# A nanobody against a VRR-NUC domain-containing protein

How does a binder hold a surface that is partly greasy and partly polar? This site on a VRR-NUC domain-containing protein set a helix beside a strand, mixing hydrocarbon and aromatic side chains with hydroxyls and charges. Covering the nonpolar groups is generally favorable, but a polar group stripped of water needs a new partner.

The target sequence was: MTKSESDIQSLILIYVTSLPESFAFRMNTGVSNNDGRFTRYGIPGQPDIFMIYRGRFIGVEVKTKTGRQSEKQKQWQRNCERAGGIYILARSVDDVRDRLMSEGLL

The starting nanobody was: EVQLVESGGGLVQAGGSLRLSCAASGSISSDNSMGWYRQAPGKQRVVVASISSSGSTDYSNSVKGRFTISRDNAKNTVYLQMNSLKPEDTAVYYCWLEDNGQYVYWGQGTQVTVSS

Structure prediction before any mutation:
Amino acid sequence: MTKSESDIQSLILIYVTSLPESFAFRMNTGVSNNDGRFTRYGIPGQPDIFMIYRGRFIGVEVKTKTGRQSEKQKQWQRNCERAGGIYILARSVDDVRDRLMSEGLL
Amino acid sequence: EVQLVESGGGLVQAGGSLRLSCAASGSISSDNSMGWYRQAPGKQRVVVASISSSGSTDYSNSVKGRFTISRDNAKNTVYLQMNSLKPEDTAVYYCWLEDNGQYVYWGQGTQVTVSS
């Protein structure tokens, strides 16, 4: 009974939105087709959950136990961290909580 | 826009039962999940139970076999039947709704107190 990546995403989304004065949501990437016109939405490599908490931008990338970041995800992480954002690679709610504590946000 | 209204909390003796309700109103997609968190004094909010719009349920280990989550999709209302209550179940219980996997709404919380 292995939790899916989507199940872990939901658990994390529920947790982070439970925090006082947090603003968080899940954002998808993809391509849509409107009457033969393709539109790309999102940025390749972007994290699963976007969060603002206590004035900090936080991106949360969710992986199962065996999941790895793609090269686009690694590049997105580098861009985020270079700009002063926090990027969390999380496999559980505990990973998110531990990182928030280490950043002094909890 | 989306509002969650909780009811059913109170004071009960150990071994007793309570039934919590949470009604969701507003513009909610058909693909949603609802559930309960609880927060005991001095502790963080933790998972209790969840139910999807298709009726799939999940429970924390501490409540399995004692609590039952159910929902009425026509009313977007979730219920938590709490049996065999223990003092350790004393907490504020919060209802939540995850809309289309993208955003989560929270209720105000309802106090459940289980006395020995």
């Amino acid at each position: 009974m292995t939790k899916s990546e989507s199940d872990i995403q939901s658990l994390i989304l529920i947790y982070v939105t439970s925090l006082p004065e947090s603003f968080a949501f899940r954002m998808n990437t993809g391509v849509s087709n409107n009457d033969g016109r393709f539109t790309r939405y999102g940025i390749p490599g972007q994290p699963d959950i976007f969060m603002i908490y206590r004035g900090r931008f936080i991106g949360v990338e969710v992986k199962t136990k065996t999941g790895r970041q793609s090269e686009k995800q690694k590049q997105w992480q580098r861009n985020c961290e270079r700009a002063g954002g926090i990027y969390i690679l999380a496999r559980s709610v505990d990973d998110v909580r531990d990182r928030l504590m280490s950043e002094g946000l909890l | 826009e989306v509002q969650l209204v909780e009811s059913g909390g109170g004071l009960v003796q150990a071994g007793g039962s309570l039934r919590l309700s949470c009604a969701a109103s507003g513009s909610i997609s058909s693909d949603n999940s609802m559930g309960w968190y609880r927060q005991a004094p001095g502790k963080q909010r933790v998972v209790v139970a969840s139910i999807s719009s298709s009726g799939s349920t999940d429970y924390s280990n501490s409540v399995k076999g004692r609590f039952t989550i159910s929902r009425d999709n026509a009313k977007n209302t979730v219920y938590l039947q709490m049996n065999s209550l223990k003092p350790e179940d004393t907490a504020v219980y919060y209802c939540w709704l995850e809309d289309n996997g993208q955003y989560v709404y929270w209720g105000q919380g309802t106090q459940v107190t289980v006395s020995s």

Numbering runs sequentially along each chain and follows no antibody scheme. Every structure and binding effect here was predicted by a model, and none was measured.

At the start, the nanobody's framework residues Y37 and W106 lay against the target helix, while its CDR3 loop reached both helix and strand. Each candidate was made from the best design so far, the working design, and compared with it.

## Between the helix and the strand

The first candidate carried E98D, shortening a binder glutamate that hydrogen-bonded to target S10 and rested against S10 and L13. It ranked lower than the working design. The aspartate only grazed L13, so in this setting it probably lacked the reach to keep those contacts.

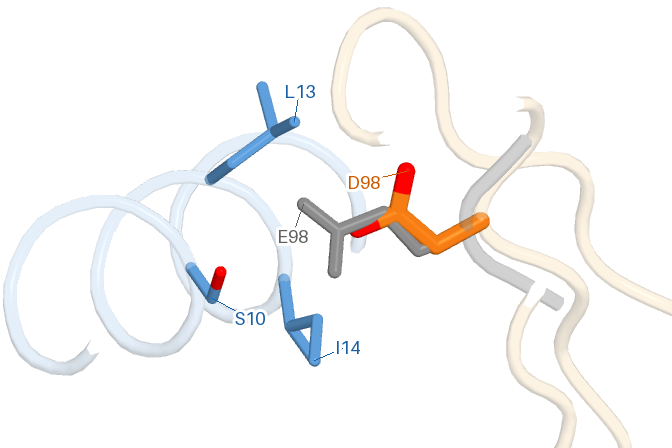
E98D, with the old side chain in gray, the new one in orange, and target S10, L13 and I14 in blue. Each close-up shows one of several predicted models, with close polar atoms joined by dashes; only those that persist from model to model count as bonds in the text.

Next, V104I enlarged a binder valine nestled against L13, I14 and T17 of the target helix. This candidate scored far below the working design. It could not be placed reliably on the target, which suggested little room for even one extra carbon.

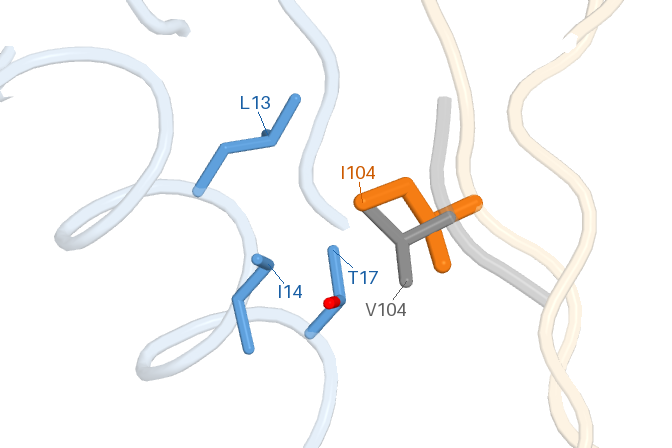
V104I beside target L13, I14 and T17.

On the strand side, Y103F removed the hydroxyl from a binder tyrosine that leaned on target F23. The ranking was about the same, and the edit was set aside. The phenylalanine lay against target F25 instead, apparently a fair exchange of aromatic partners.

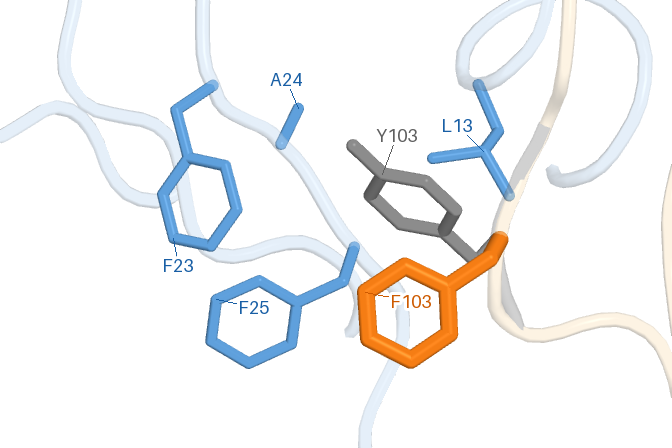
Y103F near target F23, A24 and F25.

V104W put a double ring where the binder's valine met target L13, I14 and T17. The result was a far poorer predicted binder. No dependable pose emerged, and excess bulk was again the likely cause.

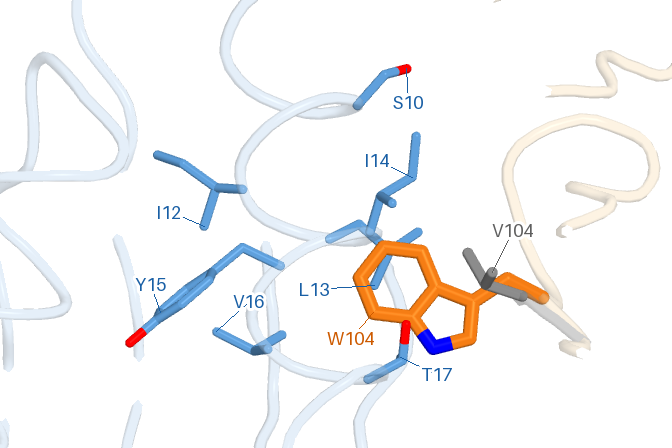
V104W, laid onto the earlier design's pose, near target L13, I14 and T17.

With Y103G, the binder gave up the whole side chain that touched target F23. The candidate ranked far lower. Its placement was uncertain, perhaps because glycine both removed a packing surface and loosened the loop.

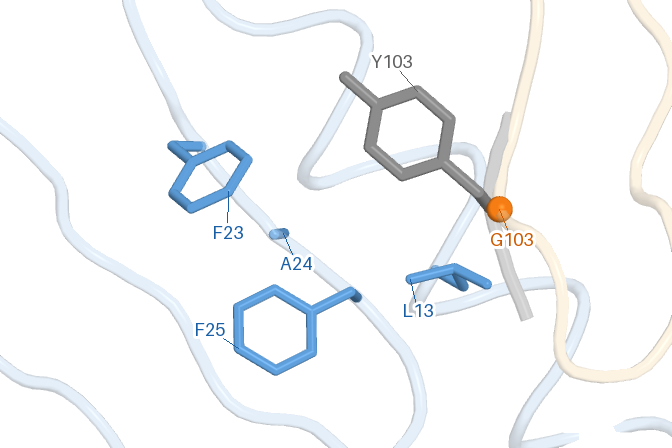
Y103G alongside target F23, A24 and F25.

Y103L and V104Q then came together, changing the binder's contacts with target F23 and with L13, I14 and T17, respectively. The pair scored far below the working design and gave no trustworthy pose. Losing the ring or pressing an amide against hydrocarbon could each have hurt, but their effects could not be separated.

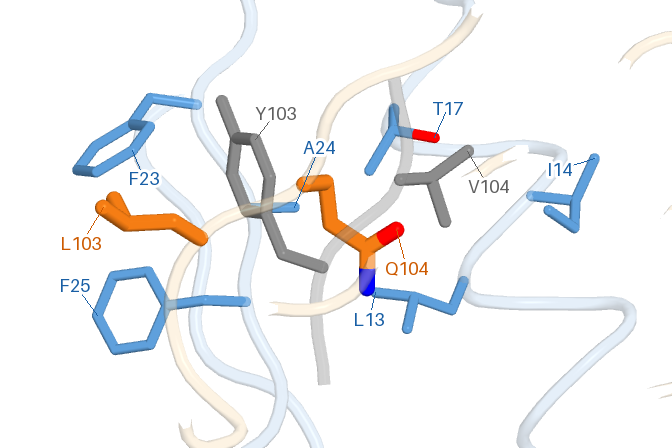
Y103L and V104Q with target L13, I14, T17, F23 and F25.

## The CDR3 tip and its flanks

G101R put an arginine in place of a binder glycine that only brushed target L13 and R26. This candidate ranked far higher and became the working design. The arginine lay against target S6, hydrogen-bonded to the S6 backbone and to S10, and formed a salt bridge with D7, while its own backbone bonded to R26. A long, positive side chain probably paid off by reaching polar groups that glycine had left unused.

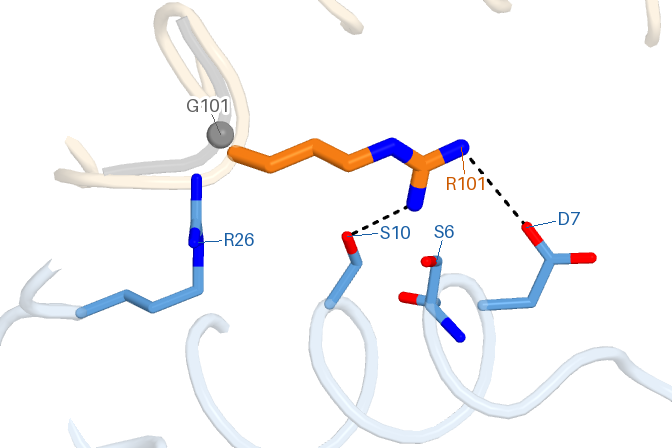
G101R among target S6, D7, S10 and R26.

The next candidate combined W96F and E98D, at binder residues that touched target I14 and S10, respectively. It scored about level with the working design and was not kept. F96 still met I14, while D98 hydrogen-bonded to S10, touched I14 and formed a salt bridge with target R26. Binder R101, however, lost its hold on S6 and D7, so gains and losses may have cancelled.

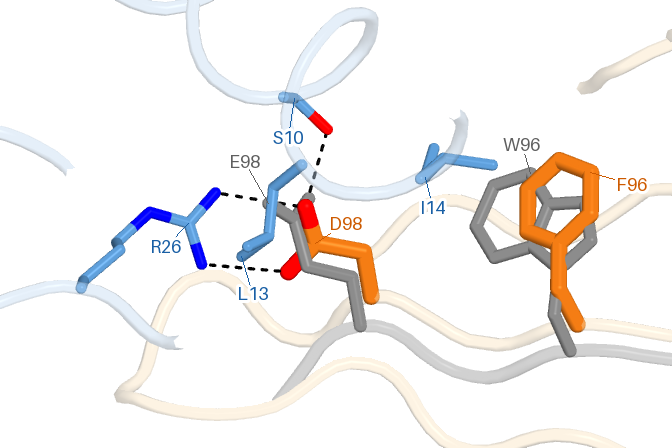
W96F and E98D facing target S10, L13, I14 and R26.

R101L and Y103N replaced the binder arginine that engaged target S6, D7, S10 and R26, and the tyrosine that by now touched both F23 and F25. Together they made a far poorer predicted binder. Neither new residue held a steady contact, and the pose shifted. Binder Q102 traded its backbone pairing with R26 for other contacts with S10, L13 and R26, and binder D58 lost a salt bridge to target K3. The loop had probably lost two supports at once.

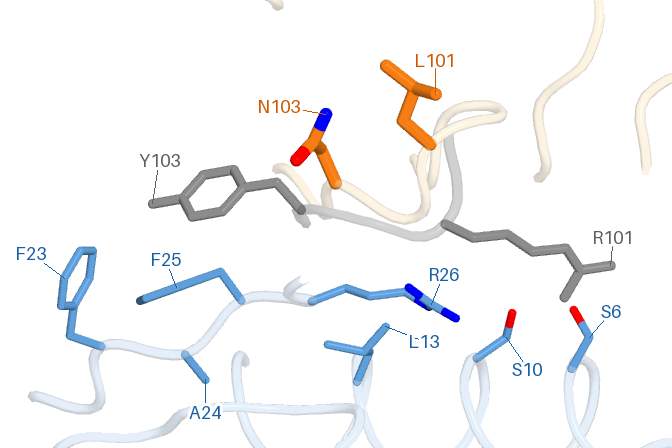
R101L and Y103N near target S6, S10, F23, F25 and R26.

R101Y changed only the binder arginine spanning target S6, D7, S10 and R26. It ranked far lower. The tyrosine kept the backbone bond to R26 and lay against that residue, but no longer engaged the other three. A neutral ring apparently could not replace arginine's charge and branched hydrogen-bonding tip.

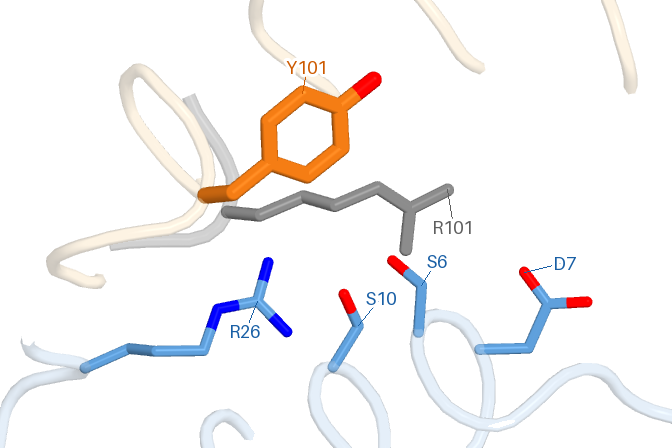
R101Y with target S6, D7, S10 and R26.

## Across the helix face and the strand edge

Another candidate paired Y103F, at the binder ring against target F23 and F25, with V104A, at the valine against L13, I14 and T17. It scored far below the working design. F103 touched F25, and the alanine kept valine's partners, so the local contacts did not explain the size of the drop. Elsewhere, binder Y37 left target S18 and binder E98 gained L13. Binder R101 swapped packing on S6 for a hydrogen bond, lost its backbone bond to R26 and sat near that residue's like charge. Since Y103F alone had been neutral earlier, a looser fit of alanine was the likelier cause.

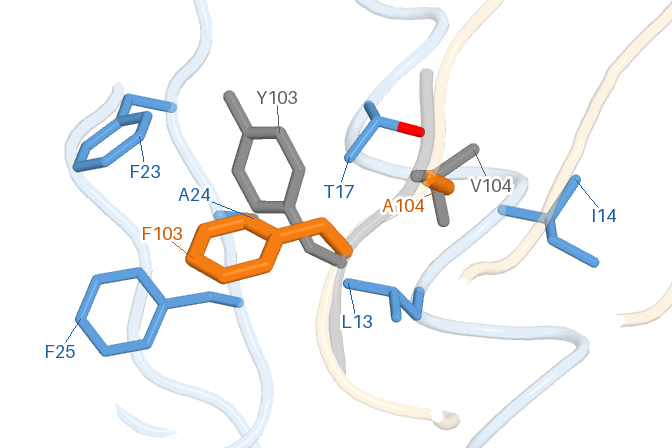
Y103F and V104A beside target L13, I14, T17, F23 and F25.

E98D and Y103F were then combined, altering the binder glutamate bonded to target S10 and the tyrosine on F23 and F25. This candidate ranked higher, and both edits joined G101R in the working design. D98 kept the S10 hydrogen bond and added a salt bridge to target R26, while F103 rested on F25. Binder R101 let go of target S6, and binder D58 of target K3. The new bridge plausibly outweighed these losses, although neither edit could take the credit alone. E98D had hurt the starting design, so its value seemed to depend on its neighbors.

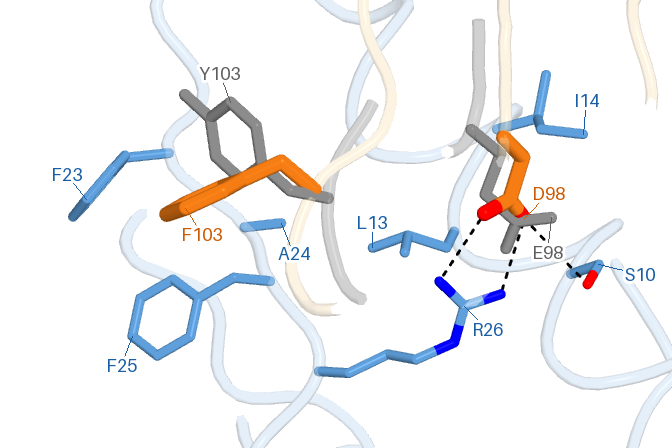
E98D and Y103F with target S10, F23, F25 and R26.

D98T and F103G removed the binder carboxylate linking target S10 and R26, along with the ring on F25. A far poorer predicted binder resulted, with no reliable placement. Glycine at 103 had already been costly by itself, so the threonine's share remained unclear.

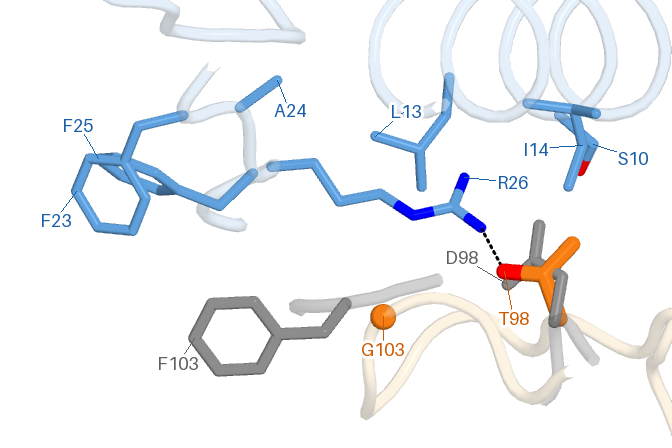
D98T and F103G near target S10, F23, F25 and R26.

N100R lengthened a binder asparagine that only skimmed target S10 and R26. The ranking hardly moved, and the working design kept N100. The arginine hydrogen-bonded to the side chain and backbone of target S6 and formed a salt bridge with D7. These contacts did not explain the lack of gain, though ordering and dehydrating a flexible side chain may have offset them.

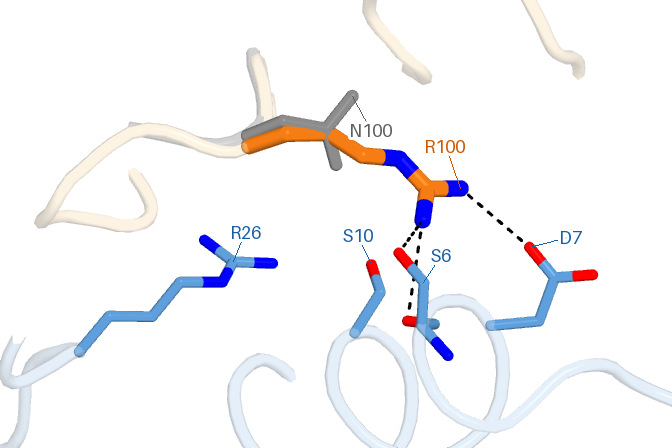
N100R among target S6, D7, S10 and R26.

D98V and V104R made the binder nonpolar where it had bonded to target S10 and R26, and charged where it had touched L13 and I14. The candidate ranked far lower. No convincing pose was found, plausibly because both positions now mismatched the chemistry opposite them.

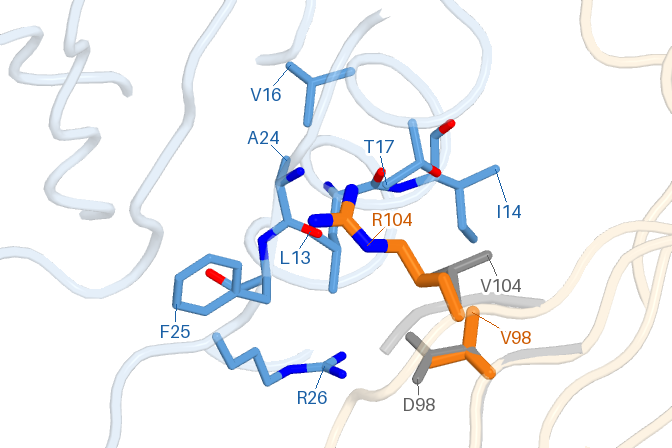
D98V and V104R, laid onto the earlier design's pose, near target L13, I14, T17 and R26.

D98G deleted just the binder side chain that joined target S10 and R26. It scored far below the working design. Glycine made no lasting contact and the pose moved, with binder V104 gaining target T17 and binder Y37 losing S18. The aspartate had probably helped to hold the loop in register.

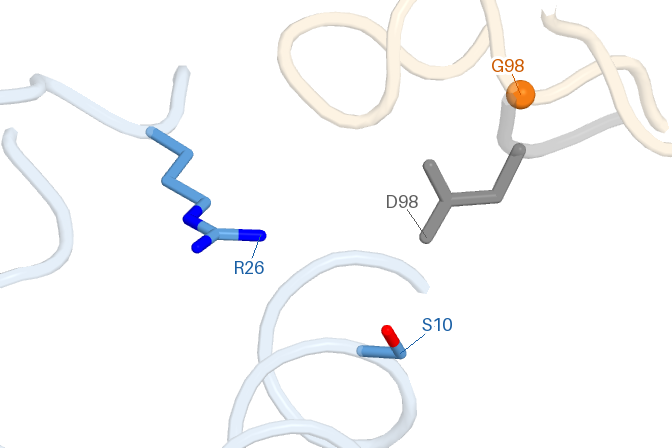
D98G beside target S10 and R26.

## The whole interface

The best design overall carried E98D, G101R and Y103F. It was a far better predicted binder than the starting nanobody, and its interface was modelled with confidence.

Its sequence was: EVQLVESGGGLVQAGGSLRLSCAASGSISSDNSMGWYRQAPGKQRVVVASISSSGSTDYSNSVKGRFTISRDNAKNTVYLQMNSLKPEDTAVYYCWLDDNRQFVYWGQGTQVTVSS

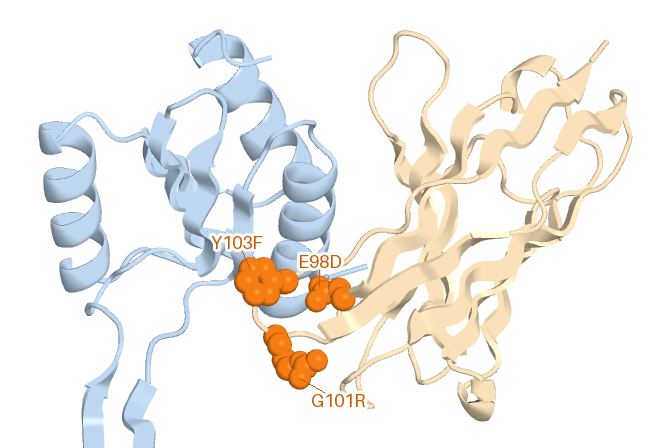
The final complex, with the target in pale blue, the binder in pale orange, and the side chains from E98D, G101R and Y103F as orange spheres.

So what did this target want? On its helix, the predictions favored a close, largely nonpolar cover. Binder Y37, W96 and W106 gathered around target I14, with W106 also hydrogen-bonding to T17 and binder R45 touching S18. At binder position 104, against L13 and I14, they favored valine: every candidate with a larger, smaller or polar replacement ranked far lower, although only the larger isoleucine and tryptophan were tested alone.

Along the strand, they favored an aromatic ring at binder position 103 against target F25, next to the backbone pairing of binder Q102 with R26. For the polar patch, they favored an acid at binder position 98, with aspartate joining target S10 and R26 once R101 and F103 were present. Arginine at 101 gave the largest step, even though its only clear contact in the final model was a backbone bond to R26. The predictions argued against glycine at 98 or 103, against trading R101 for a neutral side chain, and against assuming that more contacts always make a better design.